# Tuning a nanobody against an H-type lectin domain

The target is an H-type lectin domain-containing protein from an Acidobacteriota bacterium, possibly just one domain of it.

Target sequence: MRIENGRYSAGEFHERWGLVEGGLSRKRIFTDKINFSGPFENPPKVLIAISGFDISDAGVSFRSSFDVQAAHITAEGFTVQFNAYEASRVRSLTVDWLAIGA

The binder is a 119-residue nanobody with binding loops CDR1, CDR2 and CDR3.

Starting design: QVQLVESGGGLVQAGGSLRLSCGASGTTFILDSMGWYRQASGKQRELVASIAIDGSTLYADSVKGRFTISRDNAKNTVYLQMNSLKPEDTAVYYCKAIWYTDDDIDLYWGQGTQVTVSS

Predicted starting complex, target first:
């Protein structure tokens, strides 16, 4: 059993960030790639959790709705995906992740 | 492929005004968000203002009351009216446009236009 963990943070200074703009009823997404320090024998199980966030006031709407996921998990890494919903204005997210496999 | 072209930058005295324009070409859809970022020499790029397809706006605190963003959806064009300009507004101004999809994001940047405010 091999365990690898990490911390990933991104926000409005990233040139591909689109989670501050728009109070749209459409899902808004930010993605980036996380590489493991070395490959697992097979794609591991990955747990990911928000450990920090910075959000802006959305005017008269007080609802903020956002989450994270680990997608496209391979032996070499995975895609971290941040999702913002409704009129949420997300300035940054920080996640901790844990990969467990062989 | 979508291309963004900025215009309207230049040199202006403090207290003056400029109007920036940014047109999008190479698309048949109306962009979900259009807006402006700026980058002063030696600093991080920062959001100045943005406007969504439904007309909702966002301004940086440093420009509220002085700058006004607007858009023409039929032309996929965004405008930034900059009044009461200060030397601190000196930067390269970049147009940014976003089209959100169900499972990804299409994000476009312009080449930038220089705004220089002399005292």
């Amino acid at each position: 059993m091999r365990i690898e963990n990490g911390r990933y943070s991104a926000g409005e200074f990233h040139e591909r960030w689109g989670l501050v703009e728009g109070g749209l009823s459409r899902k808004r997404i930010f993605t980036d790639k996380i590489n493991f320090s070395g490959p697992f024998e097979n794609p591991p199980k990955v747990l990911i959790a928000i450990s920090g966030f910075d959000i802006s006031d959305a005017g008269v709407s007080f609802r903020s709705s956002f989450d994270v996921q680990a997608a496209h998990i391979t032996a070499e890494g995975f895609t971290v995906q941040f999702n913002a919903y409704e009129a949420s204005r997300v300035r940054s997210l920080t996640v901790d992740w844990l990969a467990i496999g062989a | 492929q979508v291309q963004l072209v900025e215009s309207g930058g230049g040199l202006v005295q403090a207290g003056g005004s400029l109007r920036l324009s940014c047109g999008a070409s190479g698309t048949t859809f109306i962009l979900d968000s259009m807006g402006w970022y700026r980058q002063a020499s030696g600093k991080q790029r920062e959001l100045v203002a943005s406007i969504a397809i439904d007309g909702s706006t966002l301004y940086a605190d440093s420009v509220k009351g002085r700058f006004t963003i607007s858009r023409d959806n039929a032309k996929n064009t965004v405008y930034l009216q900059m009044n009461s300009l200060k030397p601190e507004d000196t930067a390269v101004y970049y147009c940014k446009a976003i089209w959100y999809t169900d499972d990804d994001i299409d994000l476009y940047w312009g080449q930038g236009t220089q705004v220089t405010v002399s005292s």

The site on the target comprises loop residues between F13 and R26, a strand from R28 to T31, and R89 on another loop. Numbering runs sequentially along each chain rather than following an antibody scheme.

All structures and binding effects here are computed, not measured. Each trial makes replacements in the reference, the best design so far, which is initially the starting design.

## Trial 1

Q: Would S to Q at position 56, with I to T at position 98, tighten or loosen the predicted grip?

A: Loosen it greatly. In the reference, S56 in CDR2 grazes the target's G23, and I98 in CDR3 rests against the target's E21. The variant has no reliable modelled pose, and neither replacement can be blamed individually. Both are dropped.

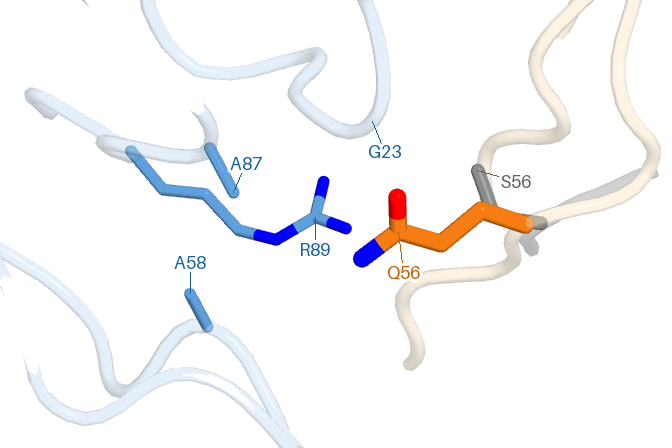
S to Q at binder position 56 near target G23 and R89, with the old side chain gray, the new one orange and target residues blue. Only one of the repeated predictions is pictured each time, with dashes for its possible hydrogen bonds; the text goes by what most predictions agree on, which may be fewer bonds.

## Trial 2

Q: Are S to H at position 50 and Y to Q at position 100 predicted to strengthen or weaken binding?

A: They are predicted to weaken it sharply, and both are discarded. S50 in CDR2 lies against the target's E21. Y100 in CDR3 hydrogen-bonds to the backbone of target G18 and E21, packs against L24, R26 and R28, and bonds to R26 through its own backbone. The variant cannot be placed confidently. Losing so well-connected a ring is a plausible cause, though the bulkier histidine could also be responsible.

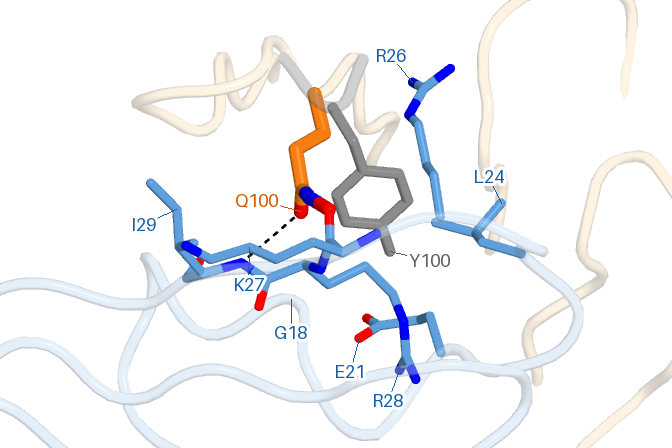
Y to Q at binder position 100, with target G18, E21, L24, R26 and R28.

## Trial 3

Q: Do D to E at position 103 and L to V at position 107 compromise predicted binding?

A: No, they bring a large predicted improvement, and this variant becomes the reference. In CDR3, D103 brushes the target's I29, whereas E103 brushes both I29 and T31. V107 packs against the target's R16, as leucine does. The clearest change is next door, where binder D104 now packs against the target's T31 and hydrogen-bonds to its side chain and backbone. The pair may let CDR3 settle closer to the strand, but their contributions cannot be separated.

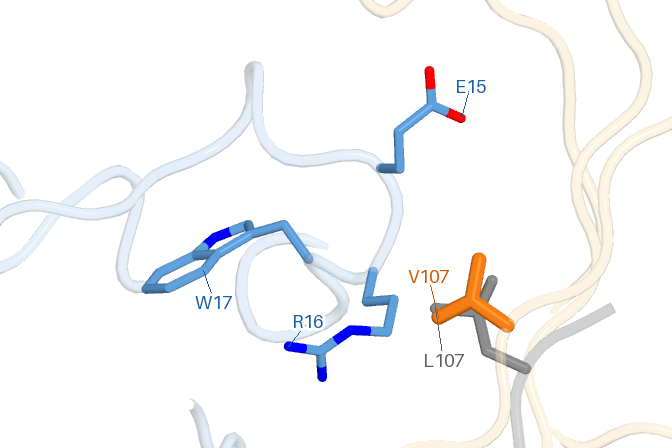
L to V at binder position 107, with target E15, R16 and W17.

## Trial 4

Q: Could you tell me whether I to K at position 98 improves the predicted affinity?

A: No, predicted affinity drops steeply, so isoleucine stays. I98 packs against the target's G18 and E21, while the lysine variant has no dependable pose. A positive charge near glutamate looks attractive, but this spot probably needs a compact, nonpolar side chain.

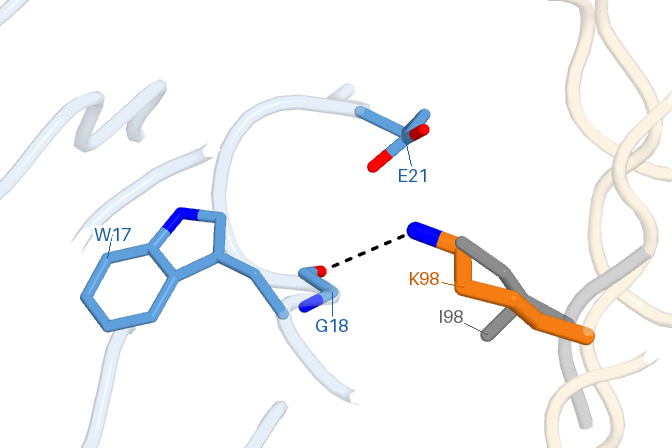
I to K at binder position 98, with target W17, G18 and E21.

## Trial 5

Q: Would S to K at position 33 tighten or loosen the modelled grip?

A: Loosen it severely, so serine stays. S33 in CDR1 makes only glancing contact with the target's E21, and lysine leaves the pose uncertain. There may be too little room for a long side chain, particularly with binder K96 already forming a salt bridge to E21.

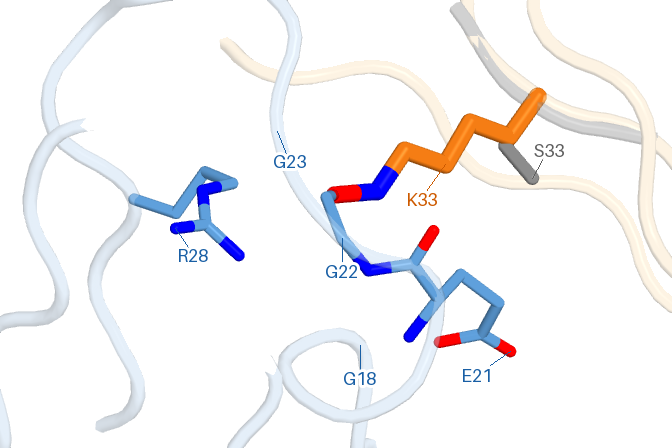
S to K at binder position 33, with target E21, G22, G23 and R28.

## Trial 6

Q: Is L to D at position 58 predicted to strengthen or weaken binding?

A: It is predicted to weaken it, and is not kept. L58 in CDR2 leans on the target's R89. Aspartate retains that contact and adds a salt bridge, so the contacts alone do not explain the decline. Leucine's shape and nonpolar surface may be worth more here than a charge pair.

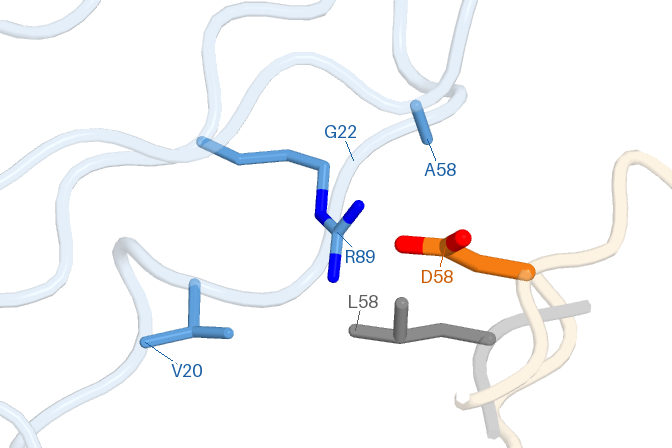
L to D at binder position 58, with target V20, G22 and R89.

## Trial 7

Q: Do L to E at position 58 and K to Q at position 96 compromise predicted binding?

A: Yes, they compromise it badly in the model, and both are dropped. Besides L58's packing on target R89, the reference has K96 in CDR3, which hydrogen-bonds to the backbone of target W17 and forms a salt bridge with E21. Neutral glutamine cannot supply that bridge. This may be why no convincing pose emerges, though the trial does not isolate it.

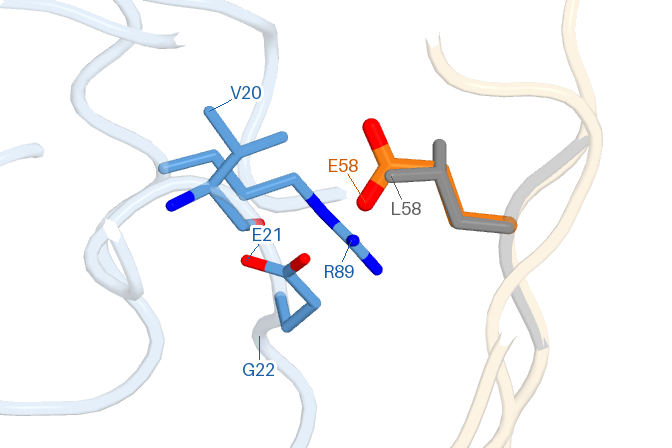
L to E at binder position 58, laid onto the earlier design's pose, with target V20, E21, G22 and R89.

## Trial 8

Q: Could you tell me whether I to L at position 105 improves the predicted affinity?

A: Yes, predicted affinity improves, giving a new reference. I105 in CDR3 packs against the target's G18, L19, I29 and F30 and makes a backbone-to-backbone hydrogen bond with I29. Leucine keeps all this except, in this model, the L19 contact. With no contact gained, the benefit may come from its different branching fitting this hydrophobic patch more comfortably.

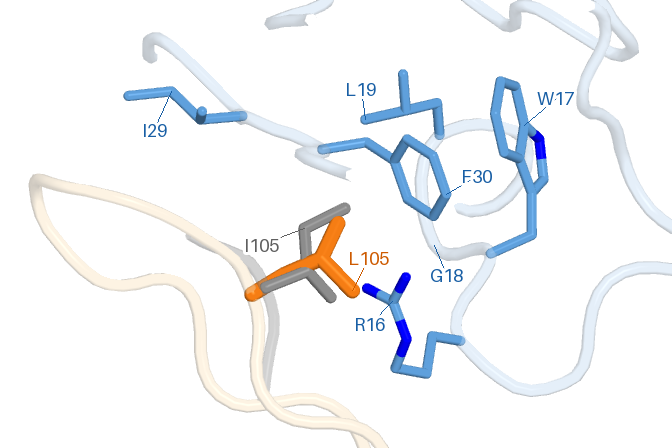
I to L at binder position 105, with target G18, L19, I29 and F30.

## Trial 9

Q: Would A to P at position 52, with V to Y at position 107, tighten or loosen the predicted grip?

A: Loosen it greatly, so neither is retained. A52 in CDR2 sits against the target's L24, and V107 against its R16. The variant finds no trustworthy pose. Proline could distort CDR2, or tyrosine could be a poor substitute for a smaller aliphatic side chain.

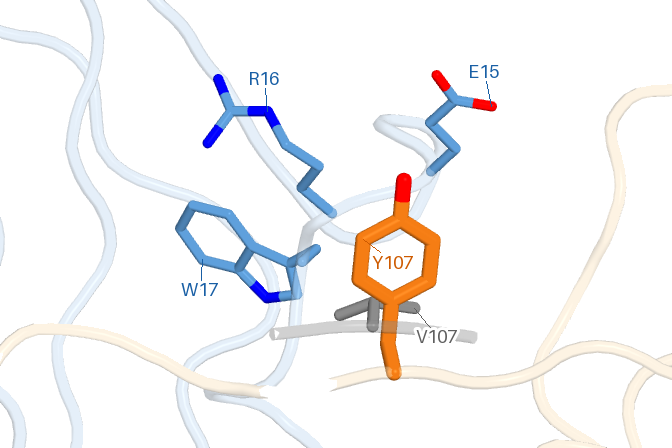
V to Y at binder position 107, with target E15, R16 and W17.

## Trial 10

Q: Is S to N at position 56 predicted to strengthen or weaken binding?

A: Neither; predicted binding stays about the same, and serine remains. In this reference, S56 hydrogen-bonds to the backbone of target G23. Asparagine bonds to the target's R89 instead, apparently an even trade.

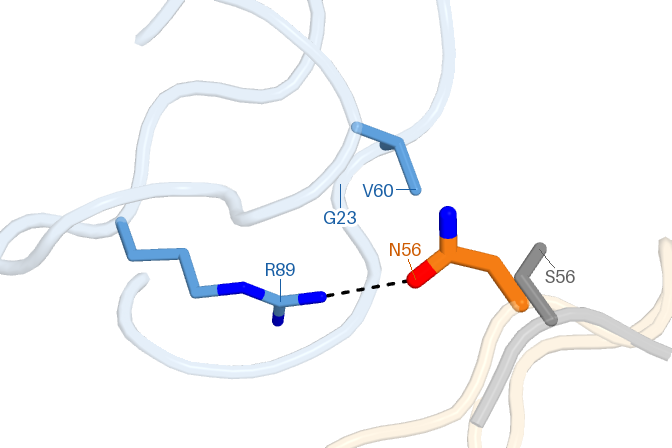
S to N at binder position 56, with target G23, V60 and R89.

## Trial 11

Q: Does L to F at position 58 compromise predicted binding?

A: Yes, the predicted loss is large, and leucine stays. Phenylalanine still packs against the target's R89, but binder Y100 loses its hydrogen bond to the backbone of target E21. The larger ring may shift the nanobody, so being hydrophobic is apparently not enough here.

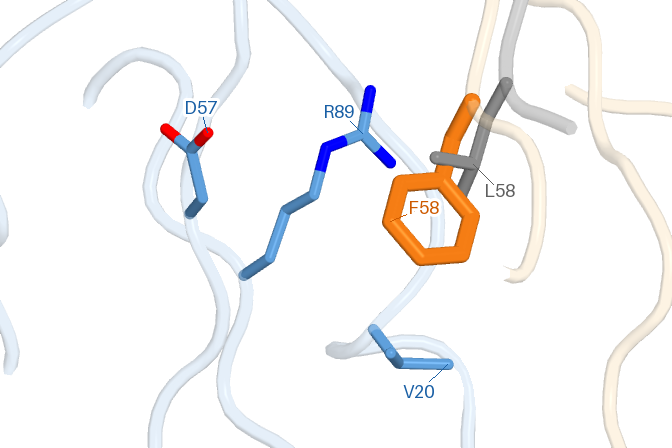
L to F at binder position 58, with target V20, D57 and R89.

## Trial 12

Q: Could you tell me whether D to Y at position 106 improves the predicted affinity?

A: Yes, predicted affinity improves, and the variant becomes the reference. Neither residue makes steady contact with the target, so the contacts offer no explanation. Tyrosine might support the shape of CDR3, or removing a charge from this acidic loop might help.

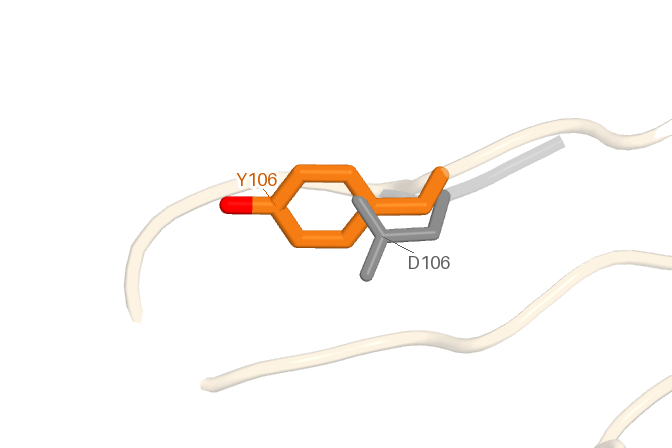
D to Y at binder position 106, with no target residue close enough to be drawn.

## Trial 13

Q: Would T to S at position 101 tighten or loosen the modelled grip?

A: Loosen it, so threonine stays. T101 in CDR3 lightly touches the target's R26 and I29, while serine grazes only R26. That arginine also changes partners: it gains a salt bridge with binder D32, but loses one with binder D102 and its packing with Y100. Threonine's methyl group may help hold the loop in position.

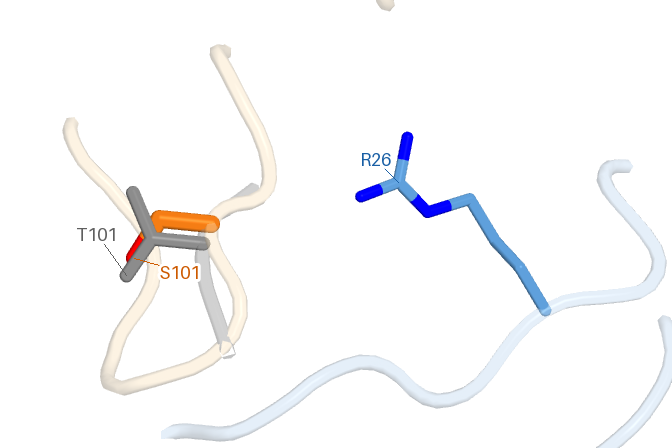
T to S at binder position 101, with target R26.

## Trial 14

Q: Is I to Y at position 98 predicted to strengthen or weaken binding?

A: It is predicted to weaken it sharply, and is discarded. Isoleucine's snug contact with target G18 and E21 gives way to an uncertain pose. Tyrosine, like lysine, reaches farther and ends in a polar group, which reinforces the inference that this spot needs compact, nonpolar packing.

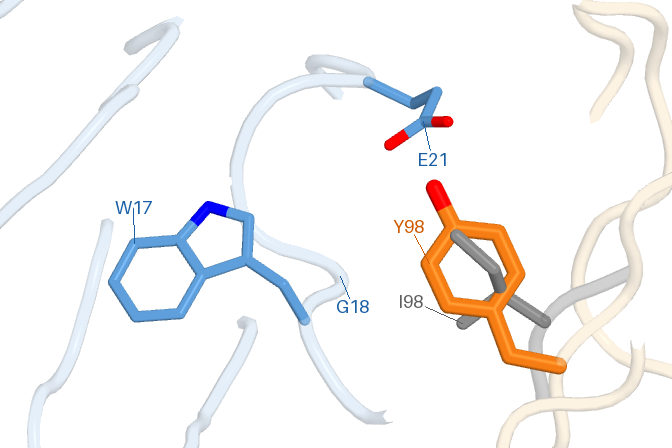
I to Y at binder position 98, with target W17, G18 and E21.

## Trial 15

Q: Does L to E at position 58, on its own, compromise predicted binding?

A: Yes, it compromises it in the model, and leucine remains. Glutamate keeps the packing on target R89, adds a salt bridge to it, and both touches target G22 and hydrogen-bonds to its backbone. However, binder D102 loses its salt bridge with target R26. As with aspartate, local gains do not add up to a better design. The milder decline than in trial 7 suggests that replacing K96 contributes there, although the references differ.

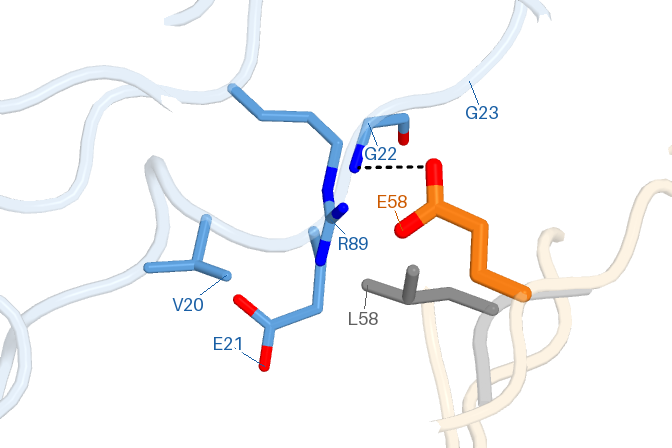
L to E at binder position 58, with target V20, G22 and R89.

## Trial 16

Q: Could you tell me whether V to D at position 107 improves the predicted affinity?

A: No, predicted affinity drops steeply, so valine stays. V107 packs against the target's R16, whereas aspartate yields no credible pose. Despite the arginine's charge, a modest aliphatic partner seems to suit it better.

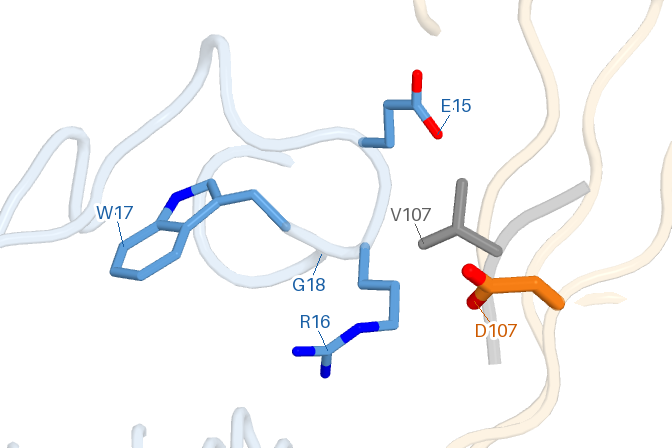
V to D at binder position 107, with target E15, R16, W17 and G18.

## What this target wants from a binder

The best design is the reference from trial 12. It carries D to E at position 103, I to L at position 105, D to Y at position 106 and L to V at position 107, all in CDR3. It has a confidently modelled interface and is predicted to bind far better than the starting design.

Final design: QVQLVESGGGLVQAGGSLRLSCGASGTTFILDSMGWYRQASGKQRELVASIAIDGSTLYADSVKGRFTISRDNAKNTVYLQMNSLKPEDTAVYYCKAIWYTDEDLYVYWGQGTQVTVSS

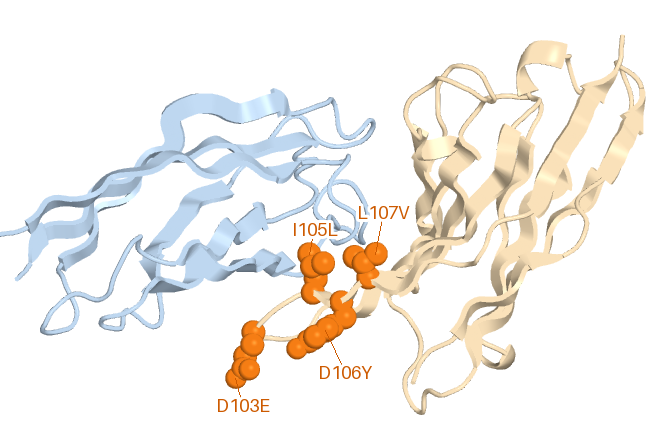
The final complex, with the target pale blue, the binder pale orange and side chains that differ from the start as orange spheres.

The predictions favor an interface carried mainly by CDR3. Binder K96 offers a positive charge to target E21, and Y100 reaches the backbone of target G18 and E21 while packing on R26 and R28, though neither is tested alone. Acidic binder D102 pairs with target R26, and D104 hydrogen-bonds to target T31. From the binder's framework, Y37 bonds to target E21, W109 bonds to the E15 backbone, and Q44 rests on F13.

Around these polar contacts, the predictions favor well-fitted aliphatic side chains: binder I98 against target G18 and E21, L105 on the patch around I29 and F30, V107 against R16, and L58 against R89. They also prefer T101 and Y106, which have little or no direct contact, while position 56 accepts serine or asparagine.

They argue against aromatic rings at binder positions 58 and 98, lysine at 33 or 98, and acids at 58 or 107. Every trial that places an opposite charge beside target E21, R16 or R89 lowers predicted binding, so a good fit appears to matter more here than an extra charge pair.